# Side-chain changes in a minibinder against a bacterial DUF4279 protein

The starting design is an 82-residue minibinder that lays a four-stranded sheet against a bacterial DUF4279 domain-containing protein.

Target sequence: MYVSQETTEQTDSRLRRVIAAAELTWHEGPFAFYEFPVEAFPTSEAERGLAIVRDNEVWSVLKGAGPEAAEPFGLFSFHFQDGLDNSGFVGWLASILKRNLGTGVFVVCGQNSRRGGIFDYWGVPLAMRNEAMSLLKELRHDLIDDSREYAGEYSVH

Starting design: GKRKQVFIIRFIDLESDNDEDDEVETFTDKDDALEYLKENTNLKKKELKELKKKFESGEYGIAVFPLKDNTNVVVRTMYVDQ

Computed backbone of the complex, before any changes:
């Protein structure tokens, strides 16, 4: 696979259109990873979870967390409509969150062909949930409307 | 053509699902944007100084500050073509 060269400005412009068009869902409640021995697949926990991954020692299940969770997360997800070129989206948005809010993230990708193919679950520390929500809301503002509106009317004040 | 710097200030009610309820103010002058923030938010002097430096650098960015009453203020710097 060969990827075309873009300038940083071109990538930013493309991905701002992508995030504005993508379907964003905020998941209610805190989430956490729960670990189970790799020798015994955790069938009922996996059925209730949003994601499951493994290494050589554990099945790690992302699911709704109780108040006992040591590391709770706020969780959001994106689904991308057919035709949206979201290449570089994960690196781009993770960098924006780190640069502007100082927060790290996790990302888990899946595929749902009925909803445009690849989708992403994103986690931030629970304490950063509200700041991340506000940043994403601003970042998703329609650039075409902003550009036309501001160019024509930004001196109204 | 030349690009013009624009400052966007949005107040987000964290309990509202409706984007149309957001209060938005737009400025083309960085000092006007900073004065508006000073008069309409509880931002501390340190936060306003940091914003001033970001505005003067001209770099694109988004800053988020929690306010009282479950509201965040979001400050965005961007450029538009003339």
């Amino acid at each position: 696979m060969y990827v075309s060269q873009e300038t940083t400005e071109q990538t930013d412009s493309r991905l701002r259109r992508v995030i504005a068009a993508a379907e964003l869902t905020w998941h209610e409640g805190p989430f956490a990873f729960y670990e189970f021995p790799v020798e015994a697949f955790p069938t009922s926990e996996a059925e209730r979870g949003l994601a499951i991954v493994r290494d050589n020692e554990v099945w790690s299940v992302l699911k709704g967390a109780g108040p006992e969770a040591a590391e709770p997360f706020g969780l959001f997800s994106f689904h991308f409509q057919d035709g949206l070129d979201n290449s570089g989206f994960v690196g781009w948005l993770a960098s924006i969150l780190k640069r502007n809010l100082g927060t790290g993230v996790f990302v888990v990708c899946g595929q749902n062909s009925r909803r445009g193919g690849i989708f992403d679950y994103w986690g931030v520390p629970l304490a950063m949930r509200n700041e991340a929500m506000s940043l994403l809301k601003e970042l998703r503002h329609d650039l075409i409307d902003d550009s036309r509106e501001y160019a024509g009317e930004y001196s109204v004040h | 053509g030349k690009r013009k710097q624009v400052f966007i200030i949005r107040f987000i009610d964290l309990e509202s699902d409706n984007d149309e309820d957001d209060e938005v103010e737009t400025f083309t002058d960085k000092d006007d944007a900073l004065e508006y923030l000073k008069e309409n938010t509880n931002l501390k002097k340190k936060e306003l100084k940091e914003l001033k430096k970001k505005f003067e650098s001209g770099e694109y960015g988004i800053a988020v500050f929690p306010l009282k009453d479950n509201t965040n203020v979001v400050v965005r710097t961007m450029y538009v073509d003339q």

Binder Ile62 and Val64, on strand 3, meet a helical target surface that includes Leu101, Leu135 and Leu139. Binder Arg10 and Arg76 form salt bridges with target Glu138, while strands 1 and 2 reach the target's C-terminal region.

All structures and outcomes here are computed, with a prediction model's score taking the place of an assay. Each mutant is made from, and compared with, the best design so far, called the template.

## 1. Glu59Met + Val64Trp

This mutant is inferior by the score and is discarded. Binder Glu59 only grazes target Arg99, but Val64 sits among target Leu101, Glu131, Ser134 and Leu135. Tryptophan may be too large there, although the mutant cannot be placed reliably and either change could be responsible.

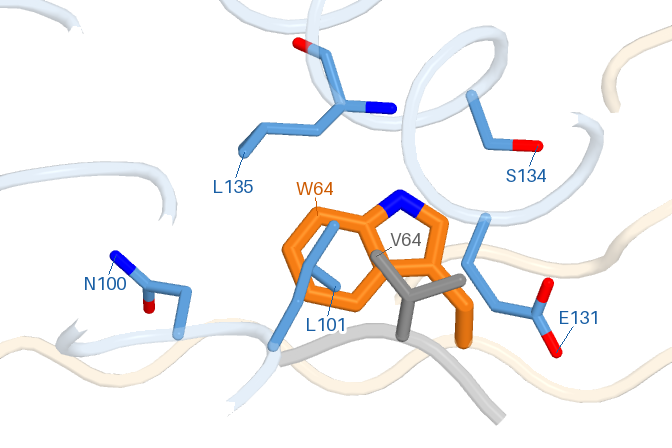
Val64Trp near target Leu101, Glu131, Ser134 and Leu135, with the old side chain gray, the new one orange and target residues blue. Throughout, dashed lines are the polar contacts of just the one model drawn; the text goes by what most predictions agree on, which may be fewer bonds.

## 2. Ile12Met

Ile12Met is expected to enhance affinity and becomes the template. On strand 1, isoleucine lies against target Ser134 and Lys137; the longer, flexible methionine also reaches Glu138. That reach seems to outweigh the loss of binder Asp19's salt bridge to target Lys137 and of the contacts from binder Ile8 and Thr26 to target Tyr150.

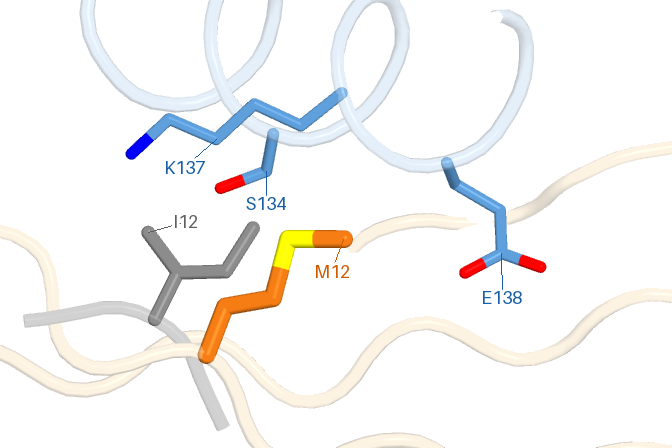
Ile12Met beside target Ser134, Lys137 and Glu138.

## 3. Thr26Ile + Phe55Leu + Asp69Lys

The score is essentially level, so the template stays. On strand 2, Ile26 adds contact with target Tyr150 and keeps the backbone hydrogen bond to His157, but loses the one to Ser155. Binder positions 55, in helix 2, and 69, in a loop, make no lasting target contact before or after.

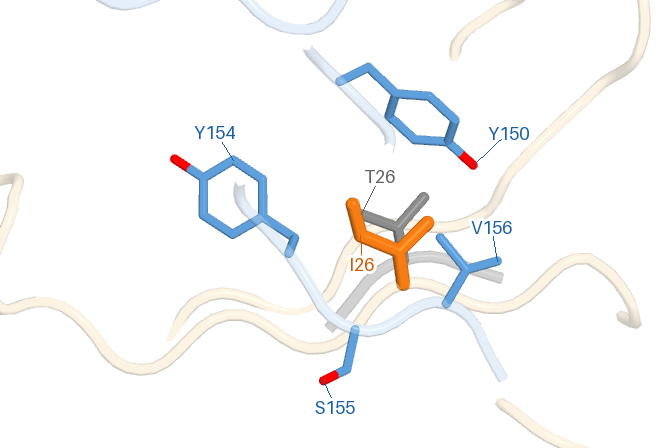
Thr26Ile with target Tyr150, Tyr154, Ser155 and Val156.

## 4. Pro66Met

This change is expected to reduce affinity and is not kept. Proline, on strand 3, only brushes target Glu131, and the mutant yields no dependable model of the complex. So light a contact does not explain the loss.

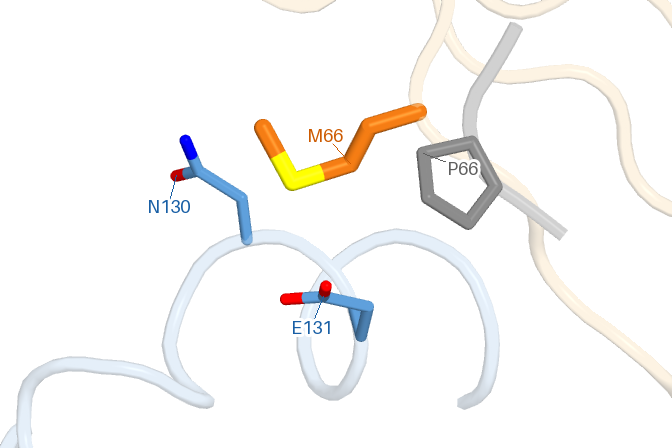
Pro66Met near target Asn130 and Glu131.

## 5. Met12Ile + Phe55Leu + Pro66Met

The combination is inferior by the score and is set aside. It undoes the gain at binder position 12, repeats the unfavorable Pro66Met and alters a helix residue with no steady target partner. Its binding mode is uncertain, and the blame cannot be apportioned.

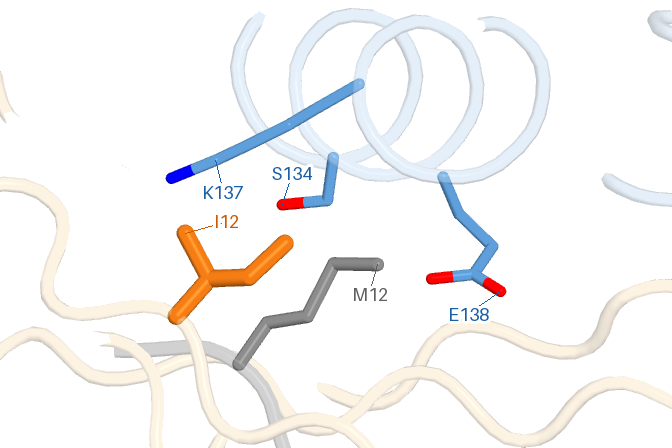
Met12Ile near target Ser134, Lys137 and Glu138.

## 6. Pro66Met + Asn72Ser

This pair is superior by the score and becomes the template. Met66 rests against target Asn130 and Glu131. On strand 4, Ser72 keeps asparagine's hydrogen bond to target Ser134 while giving up the one to the Asn130 backbone. The binder shifts, and its Leu14, Asn70 and Val74 gain contacts with target Met133, Asn130 and Ser134, respectively.

Because Pro66Met alone is unfavorable, the smaller serine may make room for methionine. Asn72Ser is not tested alone, however, and could account for the gain itself.

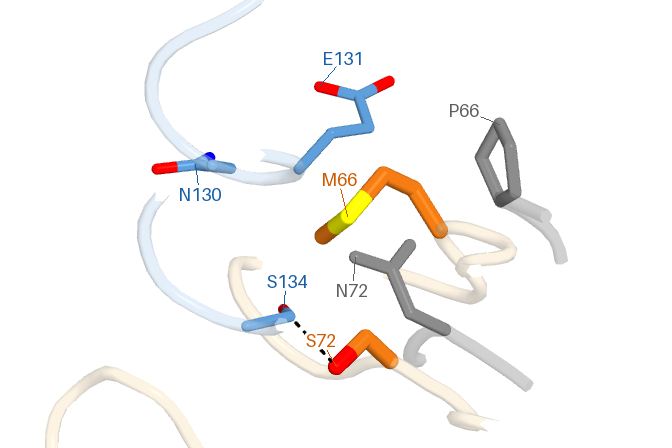
Pro66Met and Asn72Ser with target Asn130, Glu131 and Ser134.

## 7. Asp19Pro

Predicted affinity is about the same, and the template stands. In this binder loop, proline trades aspartate's hydrogen bond to target His141 for simple packing. The binder moves and its Arg10 gains a salt bridge to target Asp145, which may offset the lost bond.

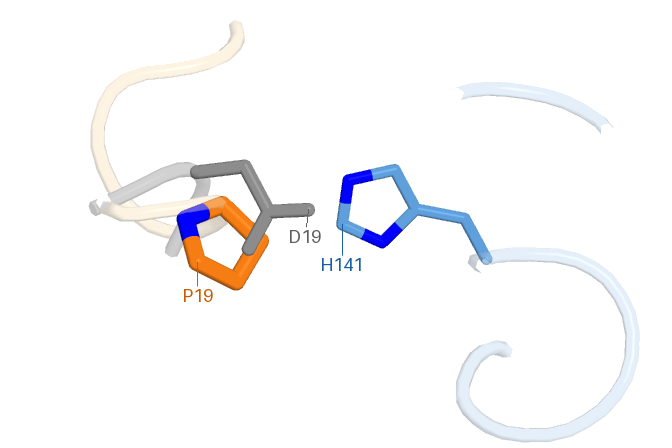
Asp19Pro beside target His141.

## 8. Thr26Ile

The mutant is comparable by the score and is not adopted. Threonine now only skims target Ser155 and His157, whereas isoleucine lies against Tyr154 and Val156 and makes a backbone hydrogen bond with His157. Binder Thr28 also bonds to the His157 backbone. These additions bring no clear benefit, perhaps because a chain end is a mobile partner.

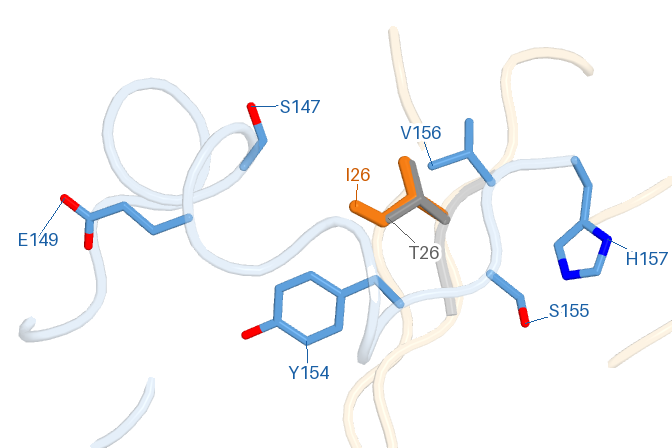
Thr26Ile near target Tyr154, Ser155, Val156 and His157.

## 9. Lys4Met + Asp19Pro

Little change in affinity is expected, leaving the template in place. Met4, on strand 1, makes only glancing contact with target Tyr154, and Pro19 again leans on target His141. Binder Asp13 gains a backbone hydrogen bond to target Lys137, while binder Ile62 and Val74 lose contact with target Leu139 and Ser134, respectively. The gains and losses may cancel.

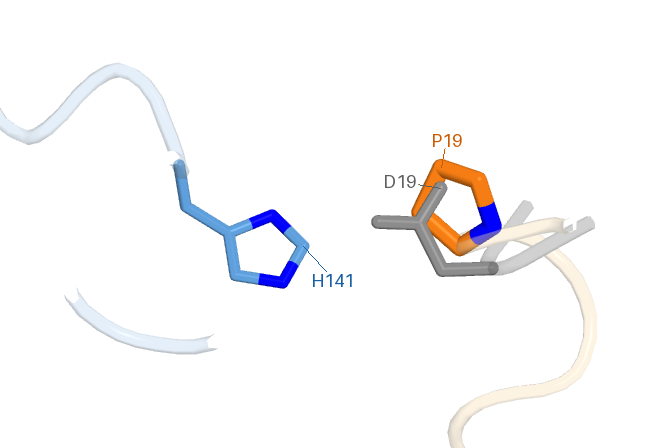
Asp19Pro next to target His141.

## 10. Thr26Ile + Asp69Lys + Arg76Asn

Together these changes are expected to enhance affinity, and all three enter the template. Ile26 settles against the rings of target Tyr150 and Tyr154. Lys69 hydrogen-bonds to target Asn130 through its backbone, so the new contact is not a charge pairing. On strand 4, Asn76 gives up arginine's salt bridge to target Glu138 and its contact with Leu143, but still touches and hydrogen-bonds to Glu138.

Thr26Ile alone is neutral on the same template, which suggests that one or both of the other changes are needed.

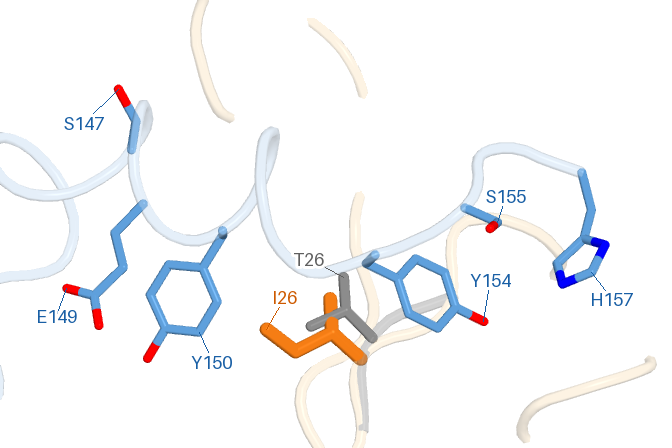
Thr26Ile with target Tyr150, Tyr154, Ser155 and His157.

## 11. Met12Gln + Val64Phe + Ser72Thr

By the score this mutant is far inferior, and it is dropped. All three binder positions touch target Ser134 in the template. The changes make position 12 more polar and add bulk at 64 and 72. Crowding is plausible, but no trustworthy structure emerges to identify the cause.

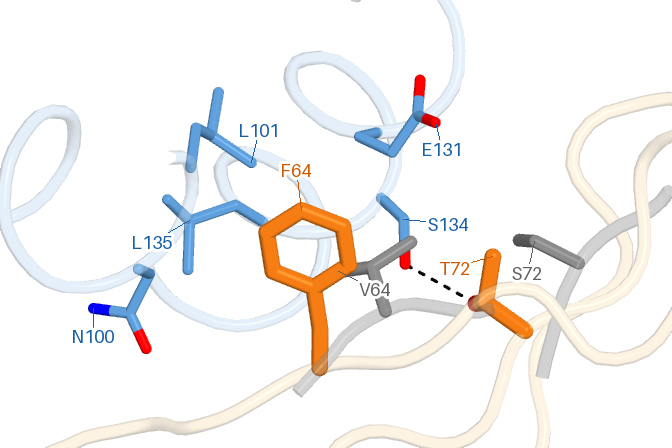
Val64Phe and Ser72Thr near target Leu101, Glu131, Ser134 and Leu135.

## 12. Met12Ile

The reversion is expected to reduce affinity, so methionine stays. Isoleucine keeps target Ser134 and Lys137 but no longer reaches Glu138. This mirrors mutant 2 and supports the inference that a longer, unbranched side chain suits this stretch of helix.

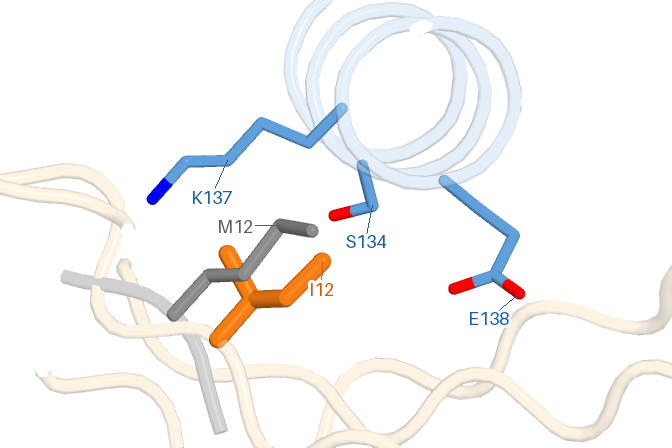
Met12Ile beside target Ser134, Lys137 and Glu138.

## 13. Val64Phe

A large reduction in affinity is expected, and valine is retained. The model can no longer seat the binder with confidence. Here the change is isolated, and the likely reason is that an aromatic ring overfills the space bounded by target Leu101, Glu131, Ser134 and Leu135. That reading also fits mutants 1 and 11.

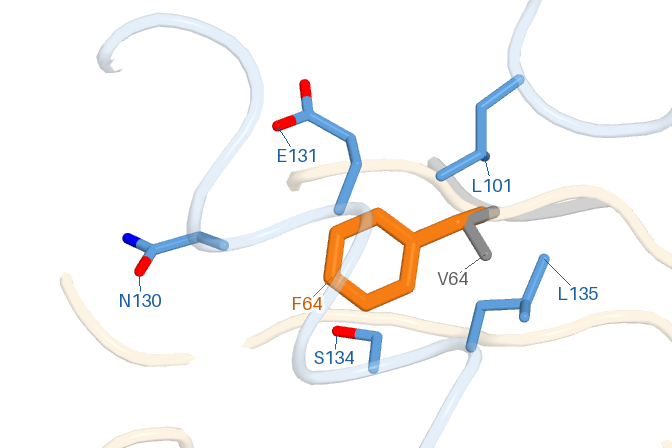
Val64Phe, laid onto the template's pose, among target Leu101, Glu131, Ser134 and Leu135.

## 14. Ser16Asn

The score hardly moves, and the change is not carried forward. Serine in this binder loop has no stable partner on the target, and asparagine only just reaches target Lys137. The position appears peripheral.

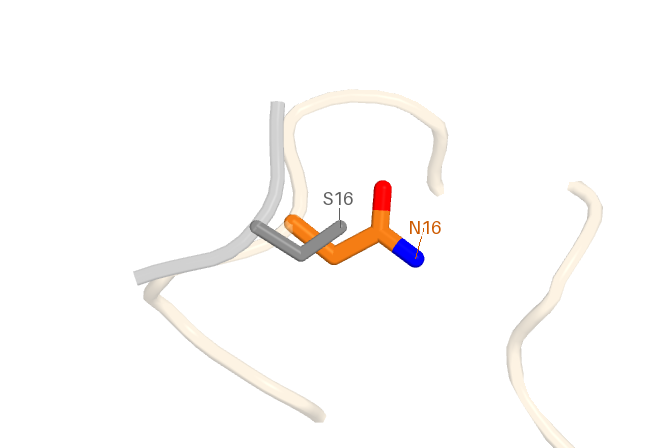
Ser16Asn, with no target residue close enough to be drawn.

## 15. Arg10Tyr + Ile62Thr

This pair is far inferior by the score and is rejected. Tyrosine cannot reproduce the salt bridge from binder Arg10 to target Glu138. Threonine offers less nonpolar surface where binder Ile62 covers target Leu135, Glu138 and Leu139. Either loss could matter, and the predicted complex is too uncertain to separate them.

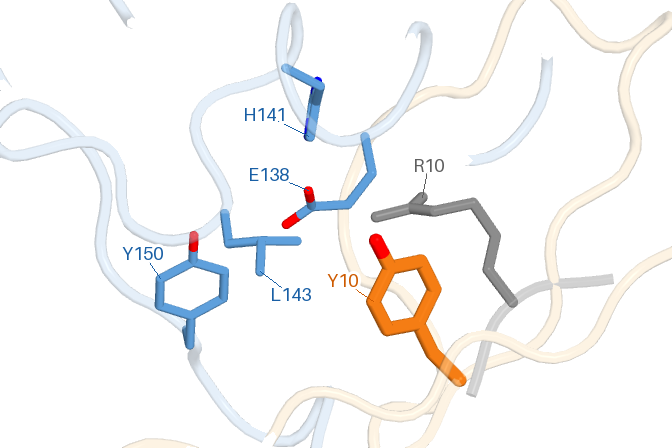
Arg10Tyr near target Glu138, His141, Leu143 and Tyr150.

## 16. Arg10Glu + Val64Ile + Lys69Arg

Affinity is expected to fall sharply, so the template is unchanged. Binder Glu10 hydrogen-bonds to target His141 but places a negative charge beside target Glu138. Ile64 keeps valine's partners, and Arg69 keeps the backbone bond to target Asn130. Binder Val74 loses target Ser134, and new salt bridges from binder Asp19 and Asp22 to target Lys137 do not rescue the mutant. Charge repulsion is the likeliest cause, though the other changes may contribute.

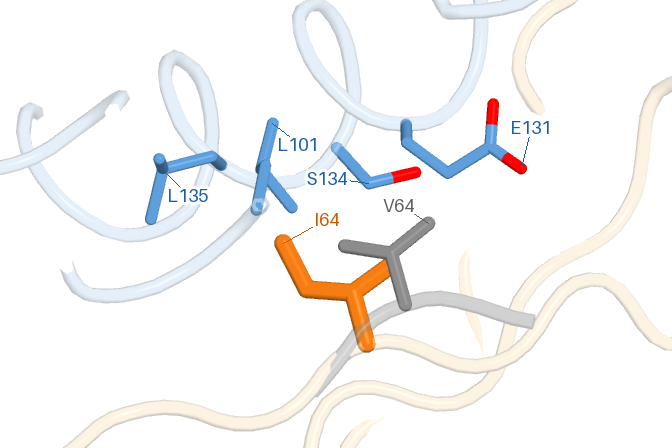
Val64Ile among target Leu101, Glu131, Ser134 and Leu135.

## The final design

Mutant 10 is the best overall, far superior to the start by the score and with a confidently predicted interface. It carries Ile12Met + Thr26Ile + Pro66Met + Asp69Lys + Asn72Ser + Arg76Asn.

Final sequence: GKRKQVFIIRFMDLESDNDEDDEVEIFTDKDDALEYLKENTNLKKKELKELKKKFESGEYGIAVFMLKKNTSVVVNTMYVDQ

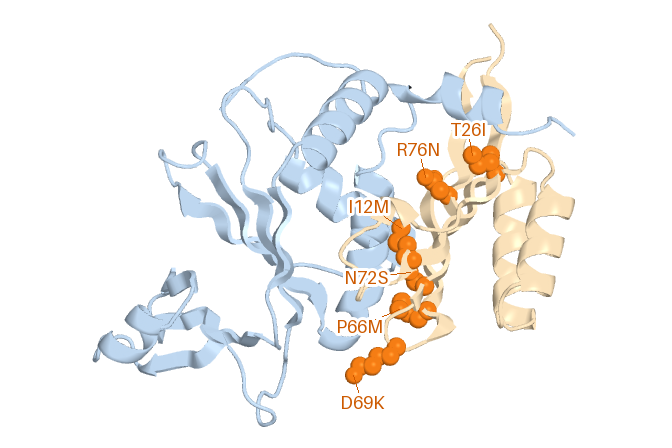
The final complex, with the target pale blue, the binder pale orange and side chains that differ from the start as orange spheres.

## What this target wants from a binder

The predictions favor a sheet fitted closely to the helical target surface from Asn130 to Leu139. The clearest preferences are methionine over isoleucine at binder position 12, reaching target Glu138, and compact valine over an aromatic ring at 64. Mutants with several changes also suggest keeping a positive side chain at 10, opposite target Glu138, and nonpolar isoleucine at 62, against the target's leucines.

Met66 is favored in company with the small hydrogen-bonding Ser72, while Ile26, Lys69 and Asn76 are supported as a group. The changes tried at binder positions 4, 16 and 19 offer little. The predictions argue against aromatic bulk at 64, an acid at 10, and methionine at 66 while asparagine remains at 72.